Reading the interface between a nanobody and L-dopachrome isomerase

The starting design is a 112-residue nanobody modelled against a mostly loop-built surface of L-dopachrome isomerase from Pusillibacter faecalis. All structures and binding effects here are predicted by computer, not measured in a laboratory.

Target sequence: MPHIQVNATCPIDREQEQQLIAQIGDAISLLPGMKAEYLMIRLEDDCRLFFGGTGSCAFVEIDRFGRIPEEASQALTERLSDILERVLDISRDRMYLKYTENPYWGCHGRNF

Starting binder sequence: EVQLVESGGGLVQAGGSLRLSCVASGITVEDEVLAWYRQPPGNERDWVATIFDDFIKYADSVKGRFTVSRDNAKNTLYLQMNSLEPEDTATYYCWDAMEDIWGQGTLVTVSS

In silico complex, binder last:
Amino acid sequence: MPHIQVNATCPIDREQEQQLIAQIGDAISLLPGMKAEYLMIRLEDDCRLFFGGTGSCAFVEIDRFGRIPEEASQALTERLSDILERVLDISRDRMYLKYTENPYWGCHGRNF
Amino acid sequence: EVQLVESGGGLVQAGGSLRLSCVASGITVEDEVLAWYRQPPGNERDWVATIFDDFIKYADSVKGRFTVSRDNAKNTLYLQMNSLEPEDTATYYCWDAMEDIWGQGTLVTVSS
């Protein structure tokens, strides 16, 4: 019941895709009670994002059921920024990461 | 292997109280998305309450009357039911949302 969407202006090839899935999957455990097997990752490449100036940029959305502790969110922001810099060569100065707490989430045909 | 076992159901007069227990094995209740559902006779299962980490949520029909809690040392989820009404008559189930595992249920009958 966590979901992470990466929206990047650059293309993402198959090798980068596999690296992102593996490394973002490992990173989600920084949020309490989260496991890689619960995480849904969405990757969008070649996005039309406009962010003051030039060069690649990214917008990352992190959705979780319930609460997101402040210290955990800080740790995850640092880790995801490192991942996107290493894998996509996007400067951390050209990223936004947005967190959303959700009181409603469904799986197995039921809300919890 | 994950198992959930409910207990504490019984016959109670309207206005009375009961506390239900759900003892878990194969999971740690502190780490899971756990819910109470109830099935009135001849009807579908209805959502009652959910607990995950420090986030707790209740169905409107039970707000103010029912309270969910955990005892992590006993690996047990509780449902404290106060001000019971005949409409609360149902079999009560605990559910592990991510594992999609249900207990066998415990019957609560509220007499007028």

Residues are numbered sequentially along each chain, not by an antibody scheme. The binder's Val33 (CDR1) and Thr50 (CDR2) rest on the target's Phe65 and Phe112. Also in CDR2, Phe52 and Phe55 lie around the target's Phe65, Asp53 pairs with the target's Arg64, and Lys57 hydrogen-bonds to the target backbone. CDR3 runs past the target's Tyr38, His108, Arg110 and Phe112, with the binder's Glu99 near the like-charged target Glu37. Each trial makes one substitution in the running best, which is initially this design.

Is predicted binding to the target worse or better with E32F in CDR1?

Result: Better, and the substitution is carried forward. The binder's Glu32 grazes the target's Lys35 and Tyr38, while Phe32 grazes only Tyr38. Elsewhere, the binder's Glu99 gains a hydrogen bond to that tyrosine, its Asp53 loses the salt bridge, and its Met98 leaves the target's Met1 and Phe112. The benefit may be indirect, since the new ring itself touches so little.

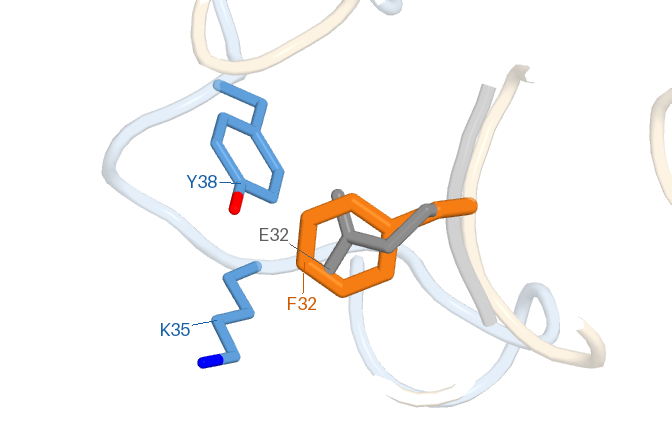
E32F beside the target's Lys35 and Tyr38, with the old side chain gray, the new one orange and target residues blue. The close-ups each come from a single predicted structure, whose polar contacts are dashed; the text follows the consensus of the predictions, so the two can differ.

Rate K57I in CDR2: is it predicted to help, hurt or be neutral?

Result: It hurts badly. The binder's Lys57 lies against the target's Phe65 and hydrogen-bonds to the backbone of Pro103 and Phe112. Ile57 only brushes Pro103. A shorter, branched hydrocarbon has no amino group to offer backbone oxygens, which probably explains the loss.

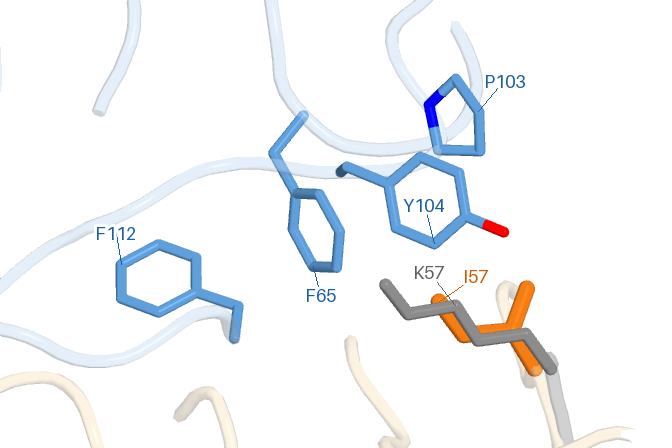
K57I with the target's Phe65, Pro103, Tyr104 and Phe112.

How would you describe the predicted impact of A97N, in CDR3, on binding?

Result: Strongly negative, most likely. Like the alanine, the binder's Asn97 rests on the target's Phe112, and it adds a backbone hydrogen bond to His108. The binder's Phe55, however, loses the target's Arg67. These contacts hardly explain so large a drop, but a bigger, polar side chain may fit poorly here.

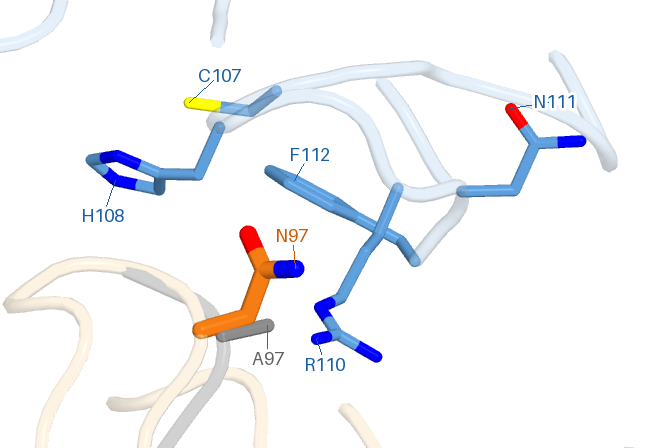
A97N near the target's Cys107, His108, Arg110, Asn111 and Phe112.

Would the binder be expected to bind better or worse after K57H in CDR2?

Result: Worse, apparently. The binder's His57 only skims the target's Phe65, Pro103 and Phe112, and both of lysine's hydrogen bonds disappear. A new contact between the binder's Asp31 and the target's Gly33 does not compensate. Histidine can donate hydrogen bonds, but it seems to lack the reach needed here.

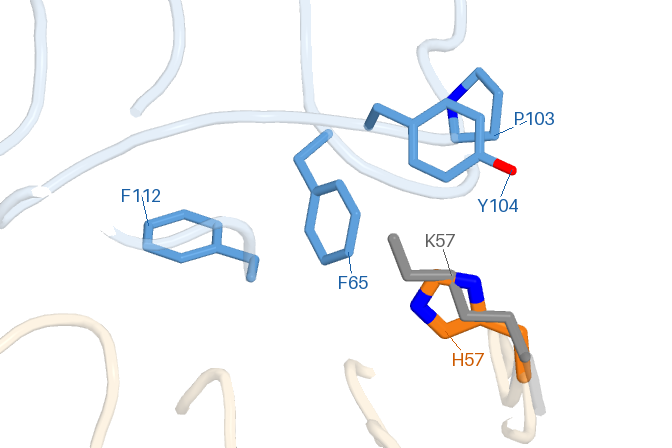
K57H with the target's Phe65, Pro103, Tyr104 and Phe112.

Does predicted binding rise after V33F in CDR1?

Result: No, it falls sharply. The binder's Val33 fits against the target's Phe65 and Phe112, whereas with Phe33 the complex cannot be modelled reliably. Both side chains are hydrophobic, so size is the likely problem: a spot that suits valine may have no room for a ring.

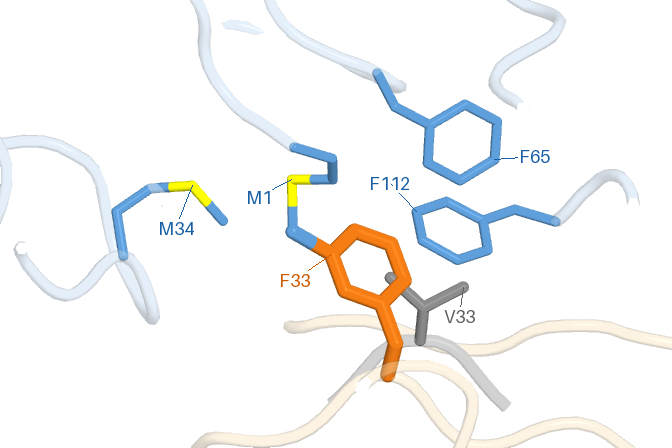
V33F among the target's Met1, Met34, Phe65 and Phe112.

Is F52D in CDR2 predicted to weaken the interaction between the binder and the target?

Result: Yes, it weakens the interaction. The binder's Phe52 spans the target's Met1, Met34, Arg64 and Phe65. Asp52 keeps Phe65 and forms a salt bridge with Arg64, but leaves both methionines. The binder's Met98 regains the target's Met1, yet neither that nor the charge pair appears to replace the ring's broad nonpolar surface.

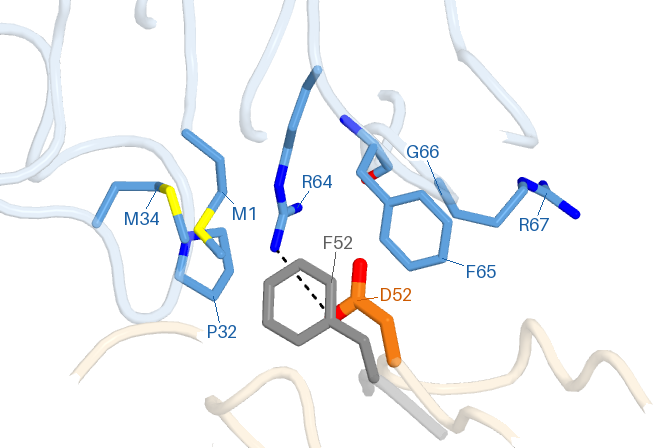
F52D with the target's Met1, Met34, Arg64 and Phe65.

Is modelled binding worse or better with D31S in CDR1?

Result: Neither; it is about the same, and the binder keeps Asp31. Both aspartate and serine make only glancing contact with the target's Gly33. The negative charge seems to matter little here.

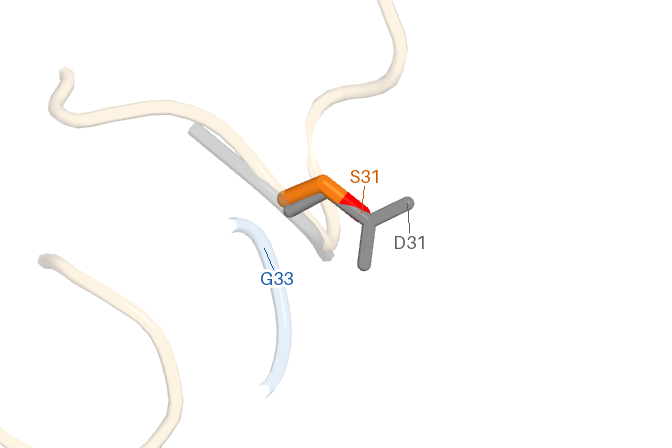
D31S beside the target's Gly33.

Does D54K in CDR2 help, hurt or leave predicted binding alone?

Result: It is roughly neutral and is not kept. The binder's Asp54 just reaches the target's Arg67, and Lys54 has no lasting contact. Meanwhile the binder's Asp31 settles against the target's Gly33. Reversing a charge near an arginine could be costly, but this flexible lysine can probably point into solvent.

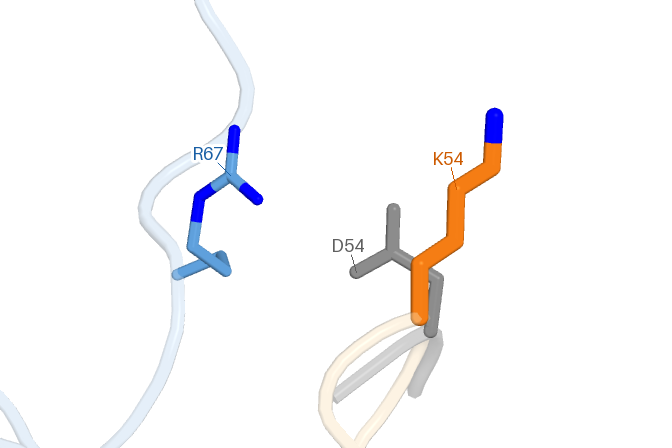
D54K near the target's Arg67.

What impact is A97G, in CDR3, expected to have on binding?

Result: Positive, most likely, and Gly97 joins Phe32 in the running best. The binder's Ala97 presses on the target's Phe112, while Gly97 lightly touches Cys107, His108 and Phe112. The binder's Asp31 also closes on the target's Gly33. Removing the methyl group may relieve crowding or free the backbone to follow the target's loop, which would fit the poor showing of asparagine.

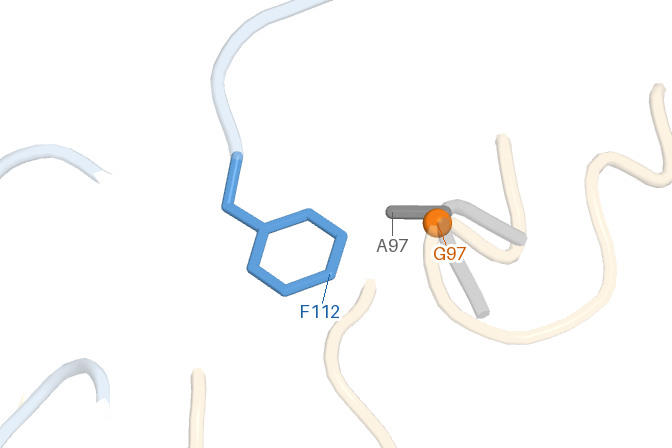
A97G next to the target's Phe112.

Would the binder be predicted to bind better or worse after F52I in CDR2?

Result: Much worse, apparently. Of the target's Met1, Met34, Arg64 and Phe65, all reached by the binder's Phe52, Ile52 retains only Phe65. Being hydrophobic is evidently not enough. Aspartate also loses the ring's breadth, but its salt bridge may be why it costs less.

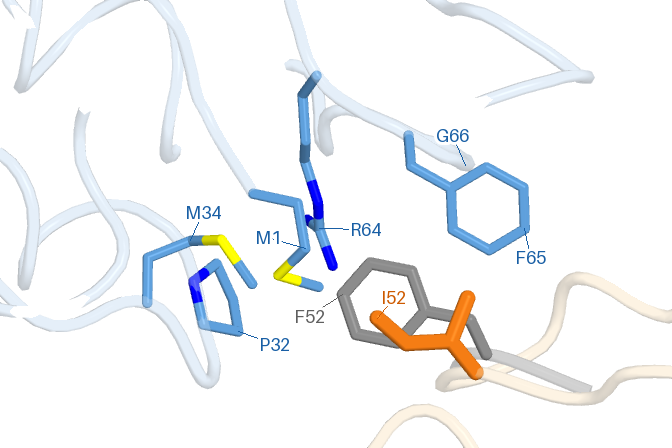
F52I with the target's Met1, Met34, Arg64 and Phe65.

Does computed binding rise after F55L in CDR2?

Result: No, it falls. The binder's Phe55 covers the target's Phe65, Gly66, Arg67 and Pro103, while Leu55 holds only Phe65. A flat ring can lie along backbone and against proline, and the smaller leucine probably cannot bridge these two stretches of the target.

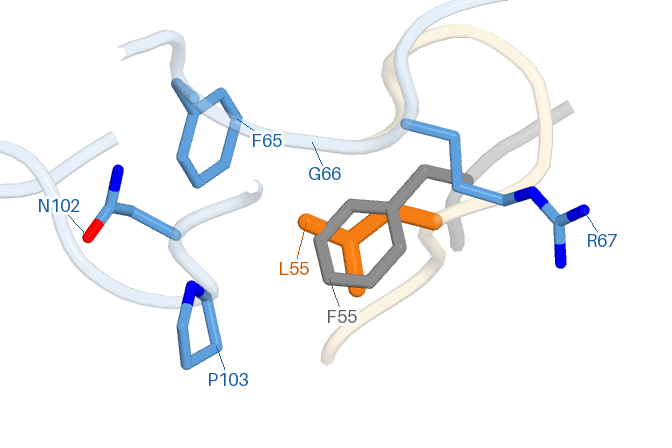
F55L with the target's Phe65, Gly66, Arg67 and Pro103.

Does D31H in CDR1 weaken the predicted interaction?

Result: No, the interaction tightens, and His31 is carried forward with Phe32 and Gly97. In the running best, the binder's Asp31 rests on the target's Gly33. His31 keeps that contact and extends to Pro32. Since serine removes the charge without benefit, the gain more plausibly comes from the ring's added surface against this loop.

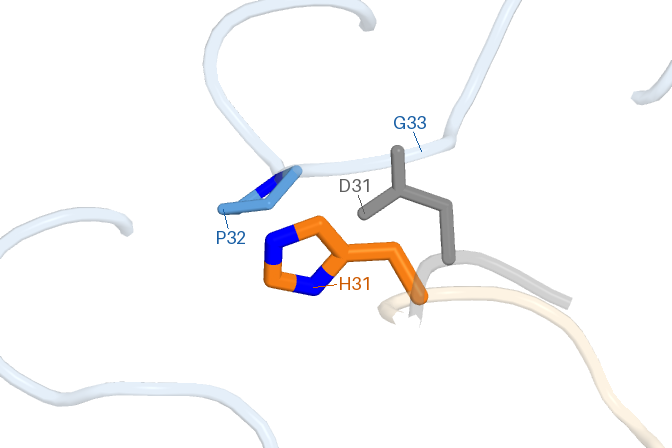
D31H beside the target's Pro32 and Gly33.

Is predicted binding worse or better with G97Y in CDR3?

Result: Far worse. The binder's Gly97 sits lightly against the target's Cys107, His108 and Phe112, and Tyr97 leaves the binder without a dependable placement. Glycine's sparse contacts could be mistaken for a cavity to fill, but they more likely mark a close backbone approach with little spare room.

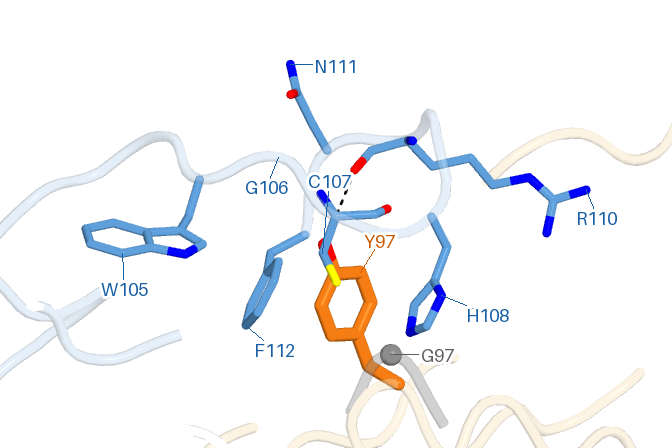
G97Y near the target's Cys107, His108, Arg110 and Phe112.

Rate the predicted effect of D100Q in CDR3: helpful, harmful or neutral?

Result: Harmful. The binder's Gln100 lies against the target's His108, as Asp100 does, and adds a hydrogen bond to it. The binder's Asp53 also recovers its salt bridge with the target's Arg64. However, the binder's Met98 loses its backbone hydrogen bond to His108, and framework Trp102 comes off the target's Arg110. The longer side chain may win its own bond by displacing its neighbours.

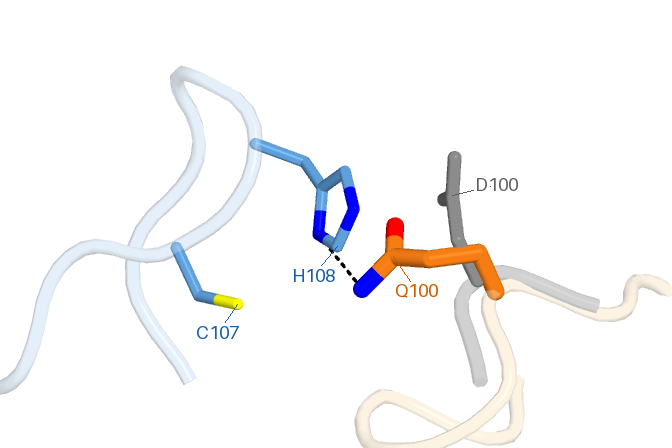
D100Q with the target's Cys107 and His108.

How would you describe the computed impact of D100T, in CDR3, on binding?

Result: Strongly negative, most likely. The binder's Asp100 leans on the target's His108, but Thr100 yields no trustworthy model, so there are no new contacts to read. Both glutamine and threonine remove the negative charge, which may matter here, and threonine's branching could also distort the loop.

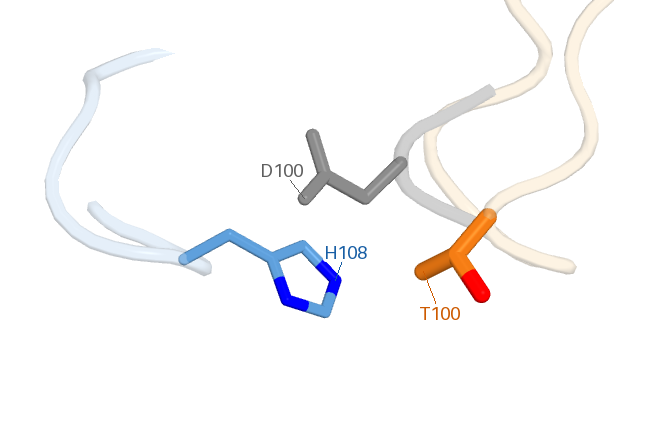
D100T beside the target's His108.

Would you expect better or worse binding after M98T in CDR3?

Result: Much worse, according to the prediction. Like methionine, the binder's Thr98 contacts the target's Tyr38 and makes a backbone hydrogen bond to His108. The binder gains bonds from Asp53 to the target's Arg64 and from the Gly97 backbone to the target's His108. But the binder's His31 loses the target's Pro32, and its Glu99 loses the hydrogen bond to Tyr38. This exchange does not fully explain the drop, though methionine's long, pliable chain may support the surrounding fit.

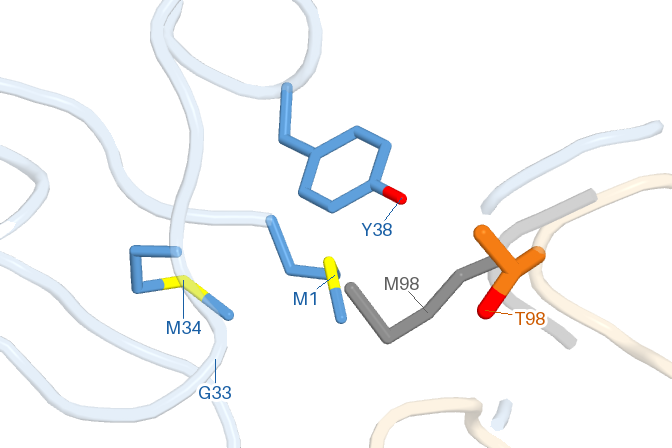
M98T among the target's Met1, Gly33, Met34 and Tyr38.

Does predicted binding rise after G97L in CDR3?

Result: No, it falls steeply. The light touch of the binder's Gly97 on the target's Cys107, His108 and Phe112 gives way, with Leu97, to an uncertain binding arrangement. Polar, aromatic and aliphatic replacements all fare badly here, suggesting that bulk is the obstacle.

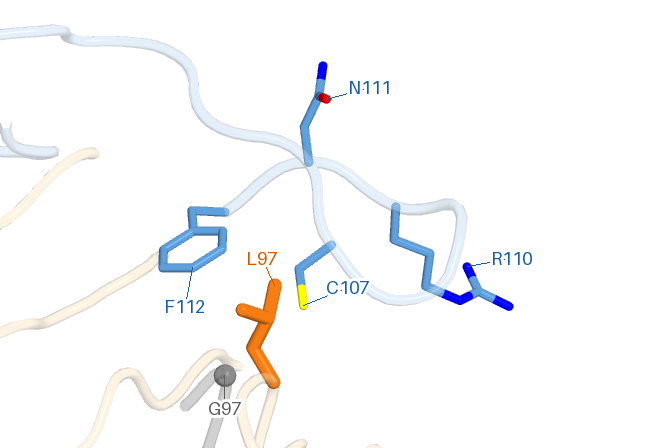
G97L near the target's Cys107, Arg110, Asn111 and Phe112.

The best design overall carries D31H+E32F+A97G and is predicted to bind far better than the start, with a confidently modelled interface.

Final binder sequence: EVQLVESGGGLVQAGGSLRLSCVASGITVEHFVLAWYRQPPGNERDWVATIFDDFIKYADSVKGRFTVSRDNAKNTLYLQMNSLEPEDTATYYCWDGMEDIWGQGTLVTVSS

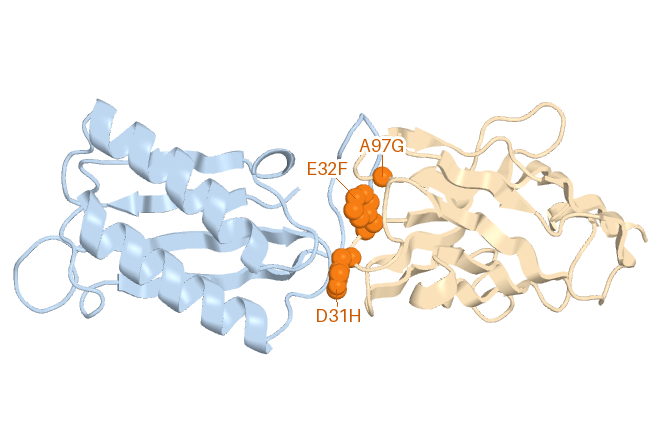
The whole final complex, with the target pale blue, the binder pale orange and the side chains that differ from the start as orange spheres.

The predictions favor a binder that fits closely around the target's Phe65 and Phe112. That means a compact valine at binder position 33, alongside Thr50, and broad aromatic rings at 52 and 55. Position 57 favors lysine, long enough to hydrogen-bond to the target backbone at Pro103 and Phe112.

Along the target's loop from Cys107 to Phe112, the predictions favor glycine at binder position 97, methionine at 98, which also reaches the target's Tyr38, and aspartate at 100. The binder's Trp95 and Trp102 cover the target's Arg110, though neither is varied. At the rim, the binder does better with histidine at 31, against the target's Pro32 and Gly33, and phenylalanine at 32. Position 54 appears tolerant, although its aspartate forms a salt bridge with the target's Arg67 in the final model.

The changes the predictions disfavor are added bulk at binder positions 33 and 97, smaller side chains at 52, 55 and 98, and replacements that give up the reach of Lys57 or the short acidic side chain of Asp100. A new hydrogen bond or salt bridge is not enough to expect tighter binding when the surrounding fit suffers.